# Shaping a minibinder for a CoA-binding protein

How can one small protein cover exposed aromatic and aliphatic side chains while satisfying the charged groups beside them? That is the problem posed by this site on a CoA-binding protein from an Acidobacteriota bacterium.

Target sequence: MISWQDILRKGKSIAIVGLSPKPWRASYGVAKYLKDAGYRIYPVNPELLSPFWGLPVSKNLSEIHEVDVVNVFRKSEDLSRLVHEICELPWTPKMCWFQLNMRLELSDEQRLTQKGILVVKDKCLMVEHRLMD

Starting binder, 72 residues: NEEIISAIREIISFLEKRELKKAKKKVEESMRQFKEDSDLQIHLMMMEAGGFADVEKDIKILKMLLADKESQ

None of these binders has been made or tested; all structures and outcomes are computed. Each mutant is built on the current lead, the best design so far, and compared with it. Swaps are always in the binder.

## The loop and helix 3

Binder E36, in a loop, only grazes target N101. Does the E36R mutant bind less or more avidly than the starting design?

Result: Far more avidly, by prediction, and it becomes the current lead. R36 hydrogen-bonds to target N101 through backbone and side chain and forms a salt bridge with target D122. These bonds probably outweigh those lost at binder K35 and S38.

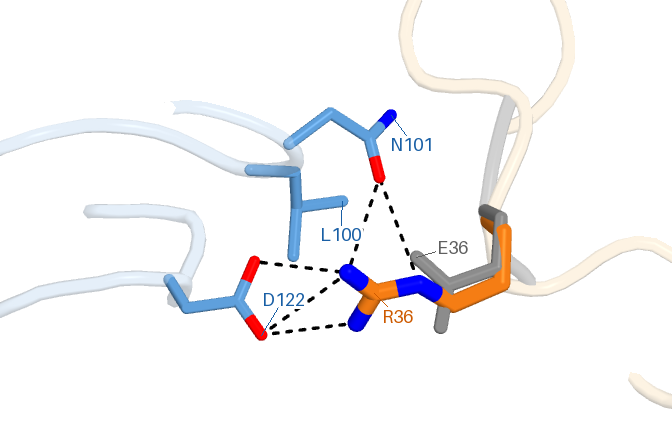
E36R near target L100, N101 and D122, with the old binder overlaid on the new pose (old side chain gray, new orange, target blue). Only one of the repeated predictions is pictured each time, with dashes for its possible hydrogen bonds; only those that persist from model to model count as bonds in the text.

Binder D39, on helix 3, pairs with target R25 and hydrogen-bonds to the backbone of target A26. Weaker or stronger with D39I?

Result: Predicted to be far weaker, with no reliable pose. Isoleucine can make neither polar interaction, which suggests that the aspartate anchors the helix.

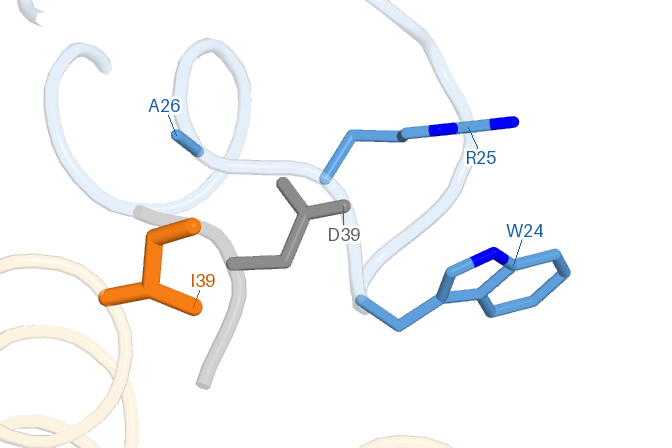
D39I beside target W24, R25 and A26.

Binder M46 rests on target G29. In which direction does M46L push binding?

Result: Upward in the prediction, and the swap is kept. Leucine touches both G29 and M126 of the target; its branched tip may fit this surface more snugly.

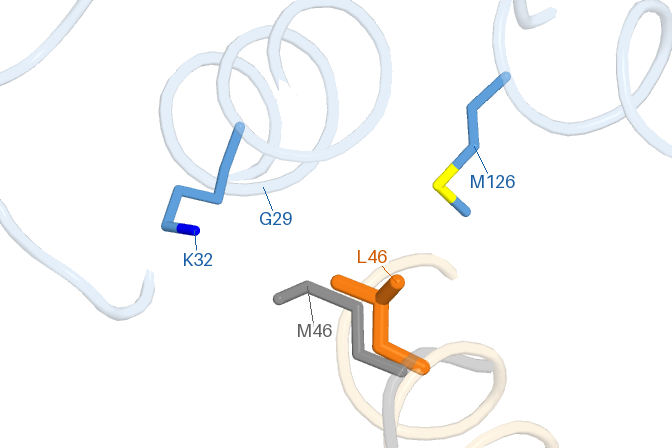
M46L with target G29, K32 and M126.

## Helix 4 and the tryptophan

Binder L65 and D68 lie against target W24, and D68 pairs with target R25. Do L65I and D68R together make binding less or more avid?

Result: Less avid, as modelled. Both still touch the tryptophan, but R68 puts a positive charge near target R25. Repulsion is a likely cause, though neither swap is tested alone.

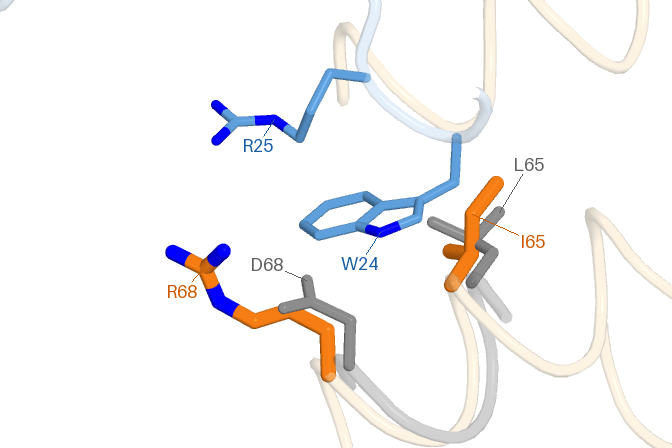
L65I and D68R beside target W24 and R25.

## The central patch and its flanks

Binder I42 nestles among target A26, G29, V30, C124 and M126. Weaker or stronger with I42M?

Result: Far weaker, by prediction. Of those partners methionine keeps only A26 and M126, and binder H43 and L46 also lose contacts. The longer chain seems to fit this space poorly.

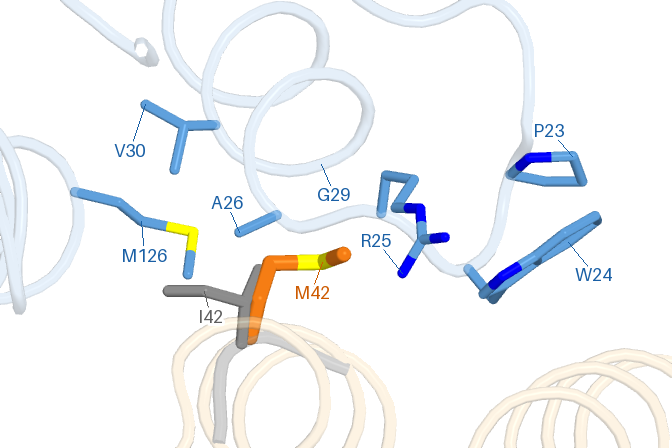
I42M among target residues including A26, G29, V30 and M126.

Binder R36 bonds to target N101 and D122. Which way does R36E move binding?

Result: Sharply downward in the model. Glutamate keeps just the backbone bond to target N101. Replacing the partner of target D122 with a like charge probably accounts for much of the loss.

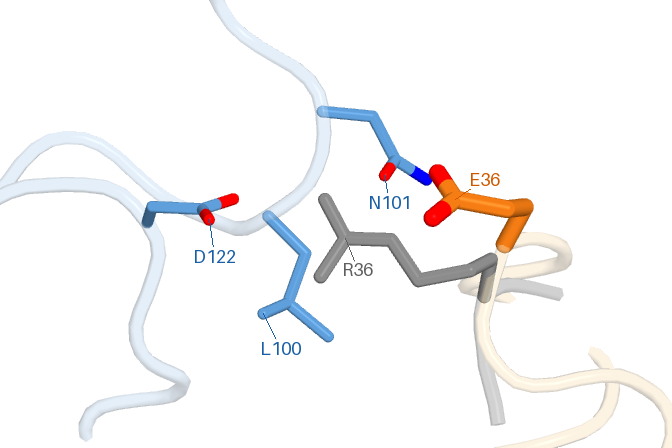
R36E near target L100, N101 and D122.

Binder I42 sits in the patch around target G29, while binder A49 scarcely reaches target R130. Does the mutant with I42V and A49I bind less or more avidly?

Result: More avidly, as computed, and both swaps carry forward. V42 keeps all its partners except target C124, and I49 lies against target Y33 and R130. The added nonpolar surface may help, but the credit cannot be divided.

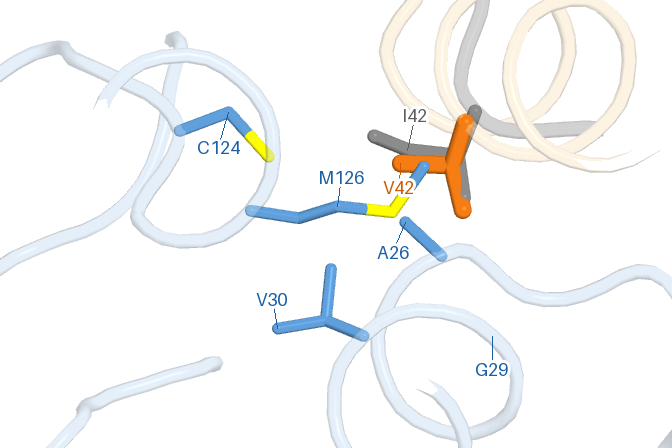
I42V among target A26, G29, V30, C124 and M126.

Binder L46 now touches target G29, Y33 and M126. Weaker or stronger with L46P?

Result: Predicted binding is far weaker. Proline retains only target M126, and binder I49 loses target Y33. Lacking a backbone amide hydrogen, proline probably distorts helix 3.

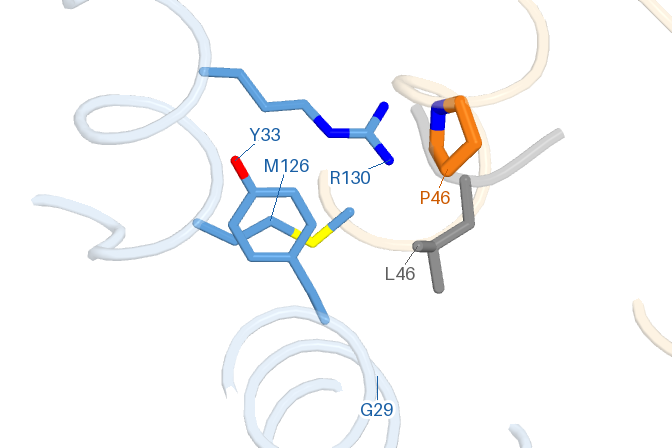
L46P with target G29, Y33, M126 and R130.

## Across both helices and the loop

Binder L46 covers target G29, Y33 and M126; binder M64 covers target P23 and W24; and binder D68 meets target W24 and R25. Where do L46M, M64G and D68E together push binding?

Result: Downward, by prediction. E68 preserves the salt bridge and adds a hydrogen bond to target W24, but M46 leaves target G29 and G64 hardly reaches the tryptophan. Lost packing plausibly outweighs the new bond.

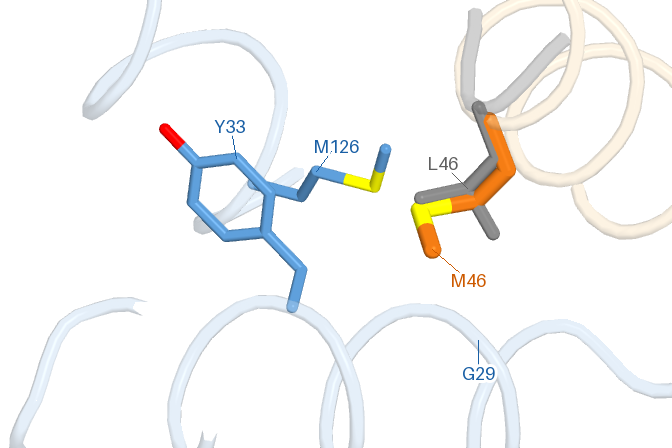
L46M with target G29, Y33 and M126.

Binder R36 and D68 pair with target D122 and R25, respectively. Is binding less or more avid with R36Q and D68L?

Result: Far less avid in the model. Q36 keeps only the backbone bond to target N101, and L68 merely brushes the target. Both salt bridges vanish, a likely reason, although their separate costs are unknown.

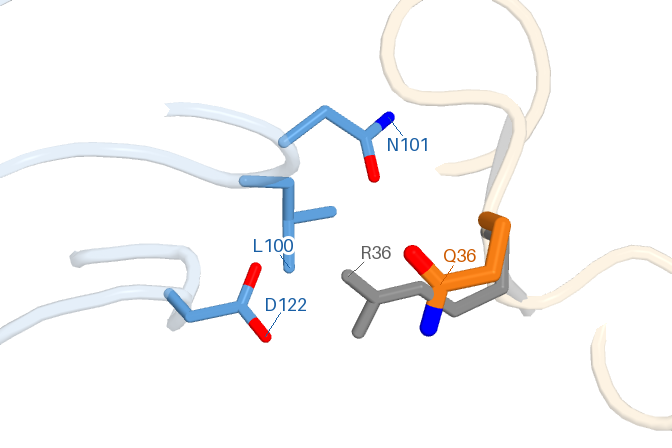
R36Q near target L100, N101 and D122.

Binder S38 touches target L100, binder E48 pairs with target R130, and binder D68 with target R25. Weaker or stronger with S38E, E48R and D68P?

Result: Neither; predicted binding is about the same, and the current lead stays. E38 adds hydrogen bonds to target Q99 and the L100 backbone, while R48 and P68 give up the salt bridges. Gains and losses may cancel.

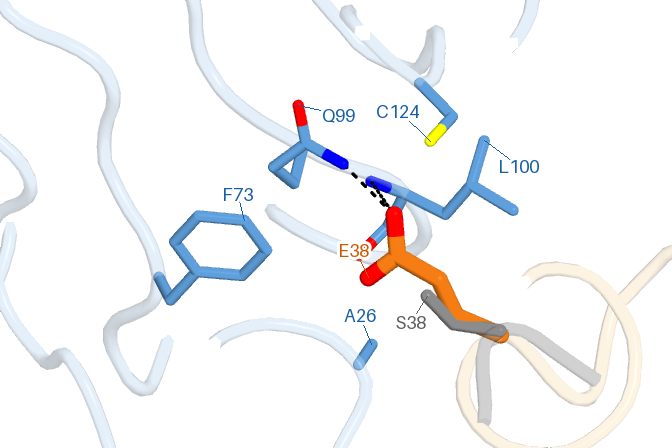
S38E among target A26, F73, Q99, L100 and C124.

Binder S38 rests on target L100, and binder L46 on target G29, Y33 and M126. Binder H43 hydrogen-bonds to the target backbone from P23 to R25. In which direction do S38H, H43V and L46H push binding?

Result: Upward, as computed, and this mutant becomes the current lead. H38 reaches target A26, F73, Q99, L100 and C124. H46 keeps leucine's partners and hydrogen-bonds to the backbone of target G29. V43 loses the backbone bonds but still touches target W24. The new histidine contacts may drive the gain, though no swap is isolated.

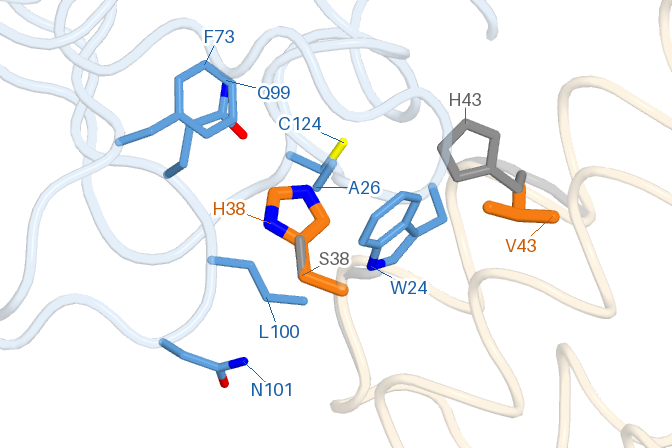
S38H and H43V with target residues including W24, F73, Q99 and L100.

Binder H38 occupies the pocket by target F73, and binder L65 leans on target W24. Does the mutant with H38Y and L65Y bind less or more avidly?

Result: Less avidly, by prediction. Y65 still touches the tryptophan. Y38 hydrogen-bonds to target Q99 but loses F73, and binder R36 loses its bonds to target N101. The larger ring at 38 may displace the neighboring loop.

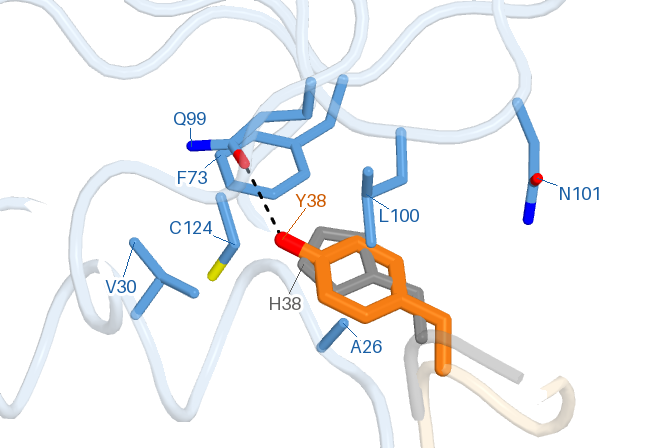
H38Y with target residues including F73, Q99, L100 and N101.

## Around target W24 and A26

Binder V42 contacts target A26, G29 and V30. Weaker or stronger with V42D?

Result: Far weaker in the prediction, and the pose changes. D42 pairs with target R25 and bonds to the backbone of target A26, as binder D39 does in the current lead. The nonpolar patch probably cannot accommodate a buried charge.

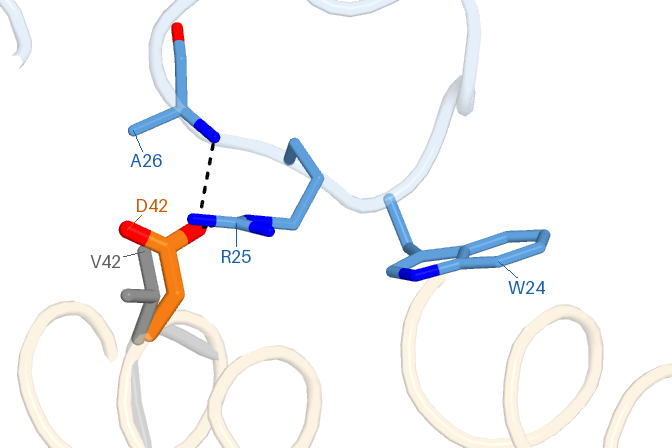
V42D near target W24, R25 and A26, with the old binder overlaid on the new pose.

Binder L65 lies against target W24. Which way does L65Y alone move binding?

Result: Nowhere much; predicted binding stays put, and leucine remains. Tyrosine touches the same tryptophan, which points to H38Y as the likely cause of the earlier pair's loss.

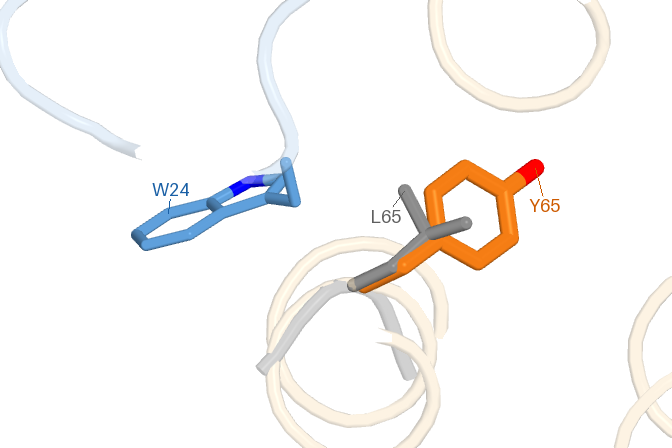
L65Y beside target W24.

Binder K35 only skims target L100, while binder V43 touches target W24. Is binding less or more avid with K35F and V43A?

Result: About equally avid, as modelled, so neither swap is kept. F35 remains at the margin and A43 has no lasting contact. Both positions may matter little here, although a salt bridge gained between binder E48 and target R130 could mask a loss.

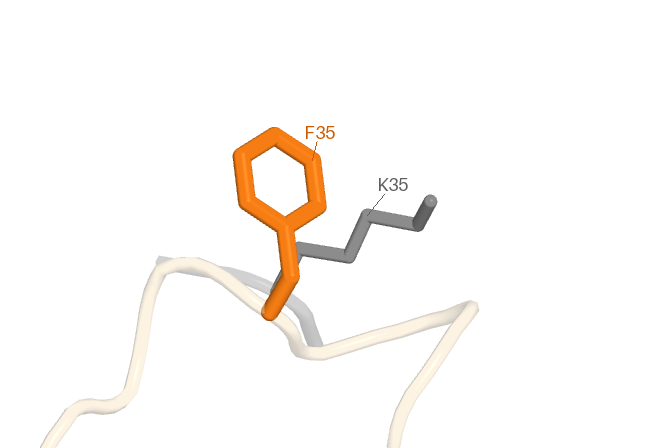
K35F, with no target residue close enough to draw.

## What this target wants

The best design carries E36R, S38H, I42V, H43V, M46H and A49I. It has a confidently modelled interface and is predicted to bind far better than the starting design.

Final sequence: NEEIISAIREIISFLEKRELKKAKKKVEESMRQFKRDHDLQVVLMHMEIGGFADVEKDIKILKMLLADKESQ

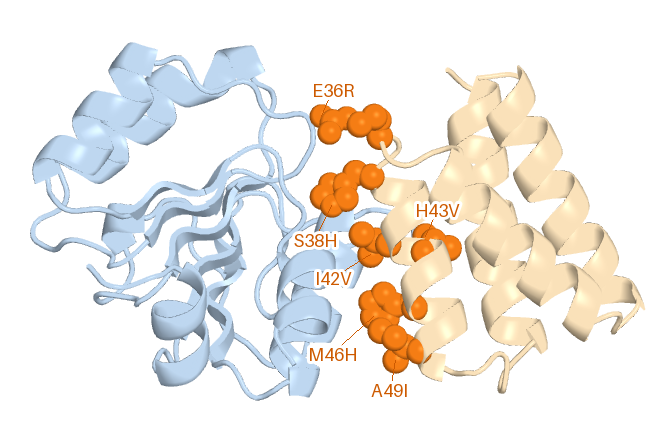
The final complex, with the target pale blue, the binder pale orange and side chains changed from the start as orange spheres.

The predictions favor complementary charges around a closely fitted center. Binder position 36 suits arginine, which reaches target N101 and D122. Position 39 suits aspartate, for target R25 and the A26 backbone, and an acid at 68 appears useful beside the same arginine.

In the center, the favored binder has a compact, branched nonpolar residue at 42. Leucine or histidine at 46 covers target G29 and M126, histidine at 38 reaches target F73, and isoleucine at 49 meets target Y33, although support for the histidines and I49 comes only from combined swaps. Binder I61, M64 and L65 surround target W24 with nonpolar surface, and tyrosine is tolerated at 65.

The predictions argue against like charges facing target R25 or D122, a nonpolar replacement for binder D39, methionine or aspartate at 42, proline at 46, and probably tyrosine at 38 or glycine at 64.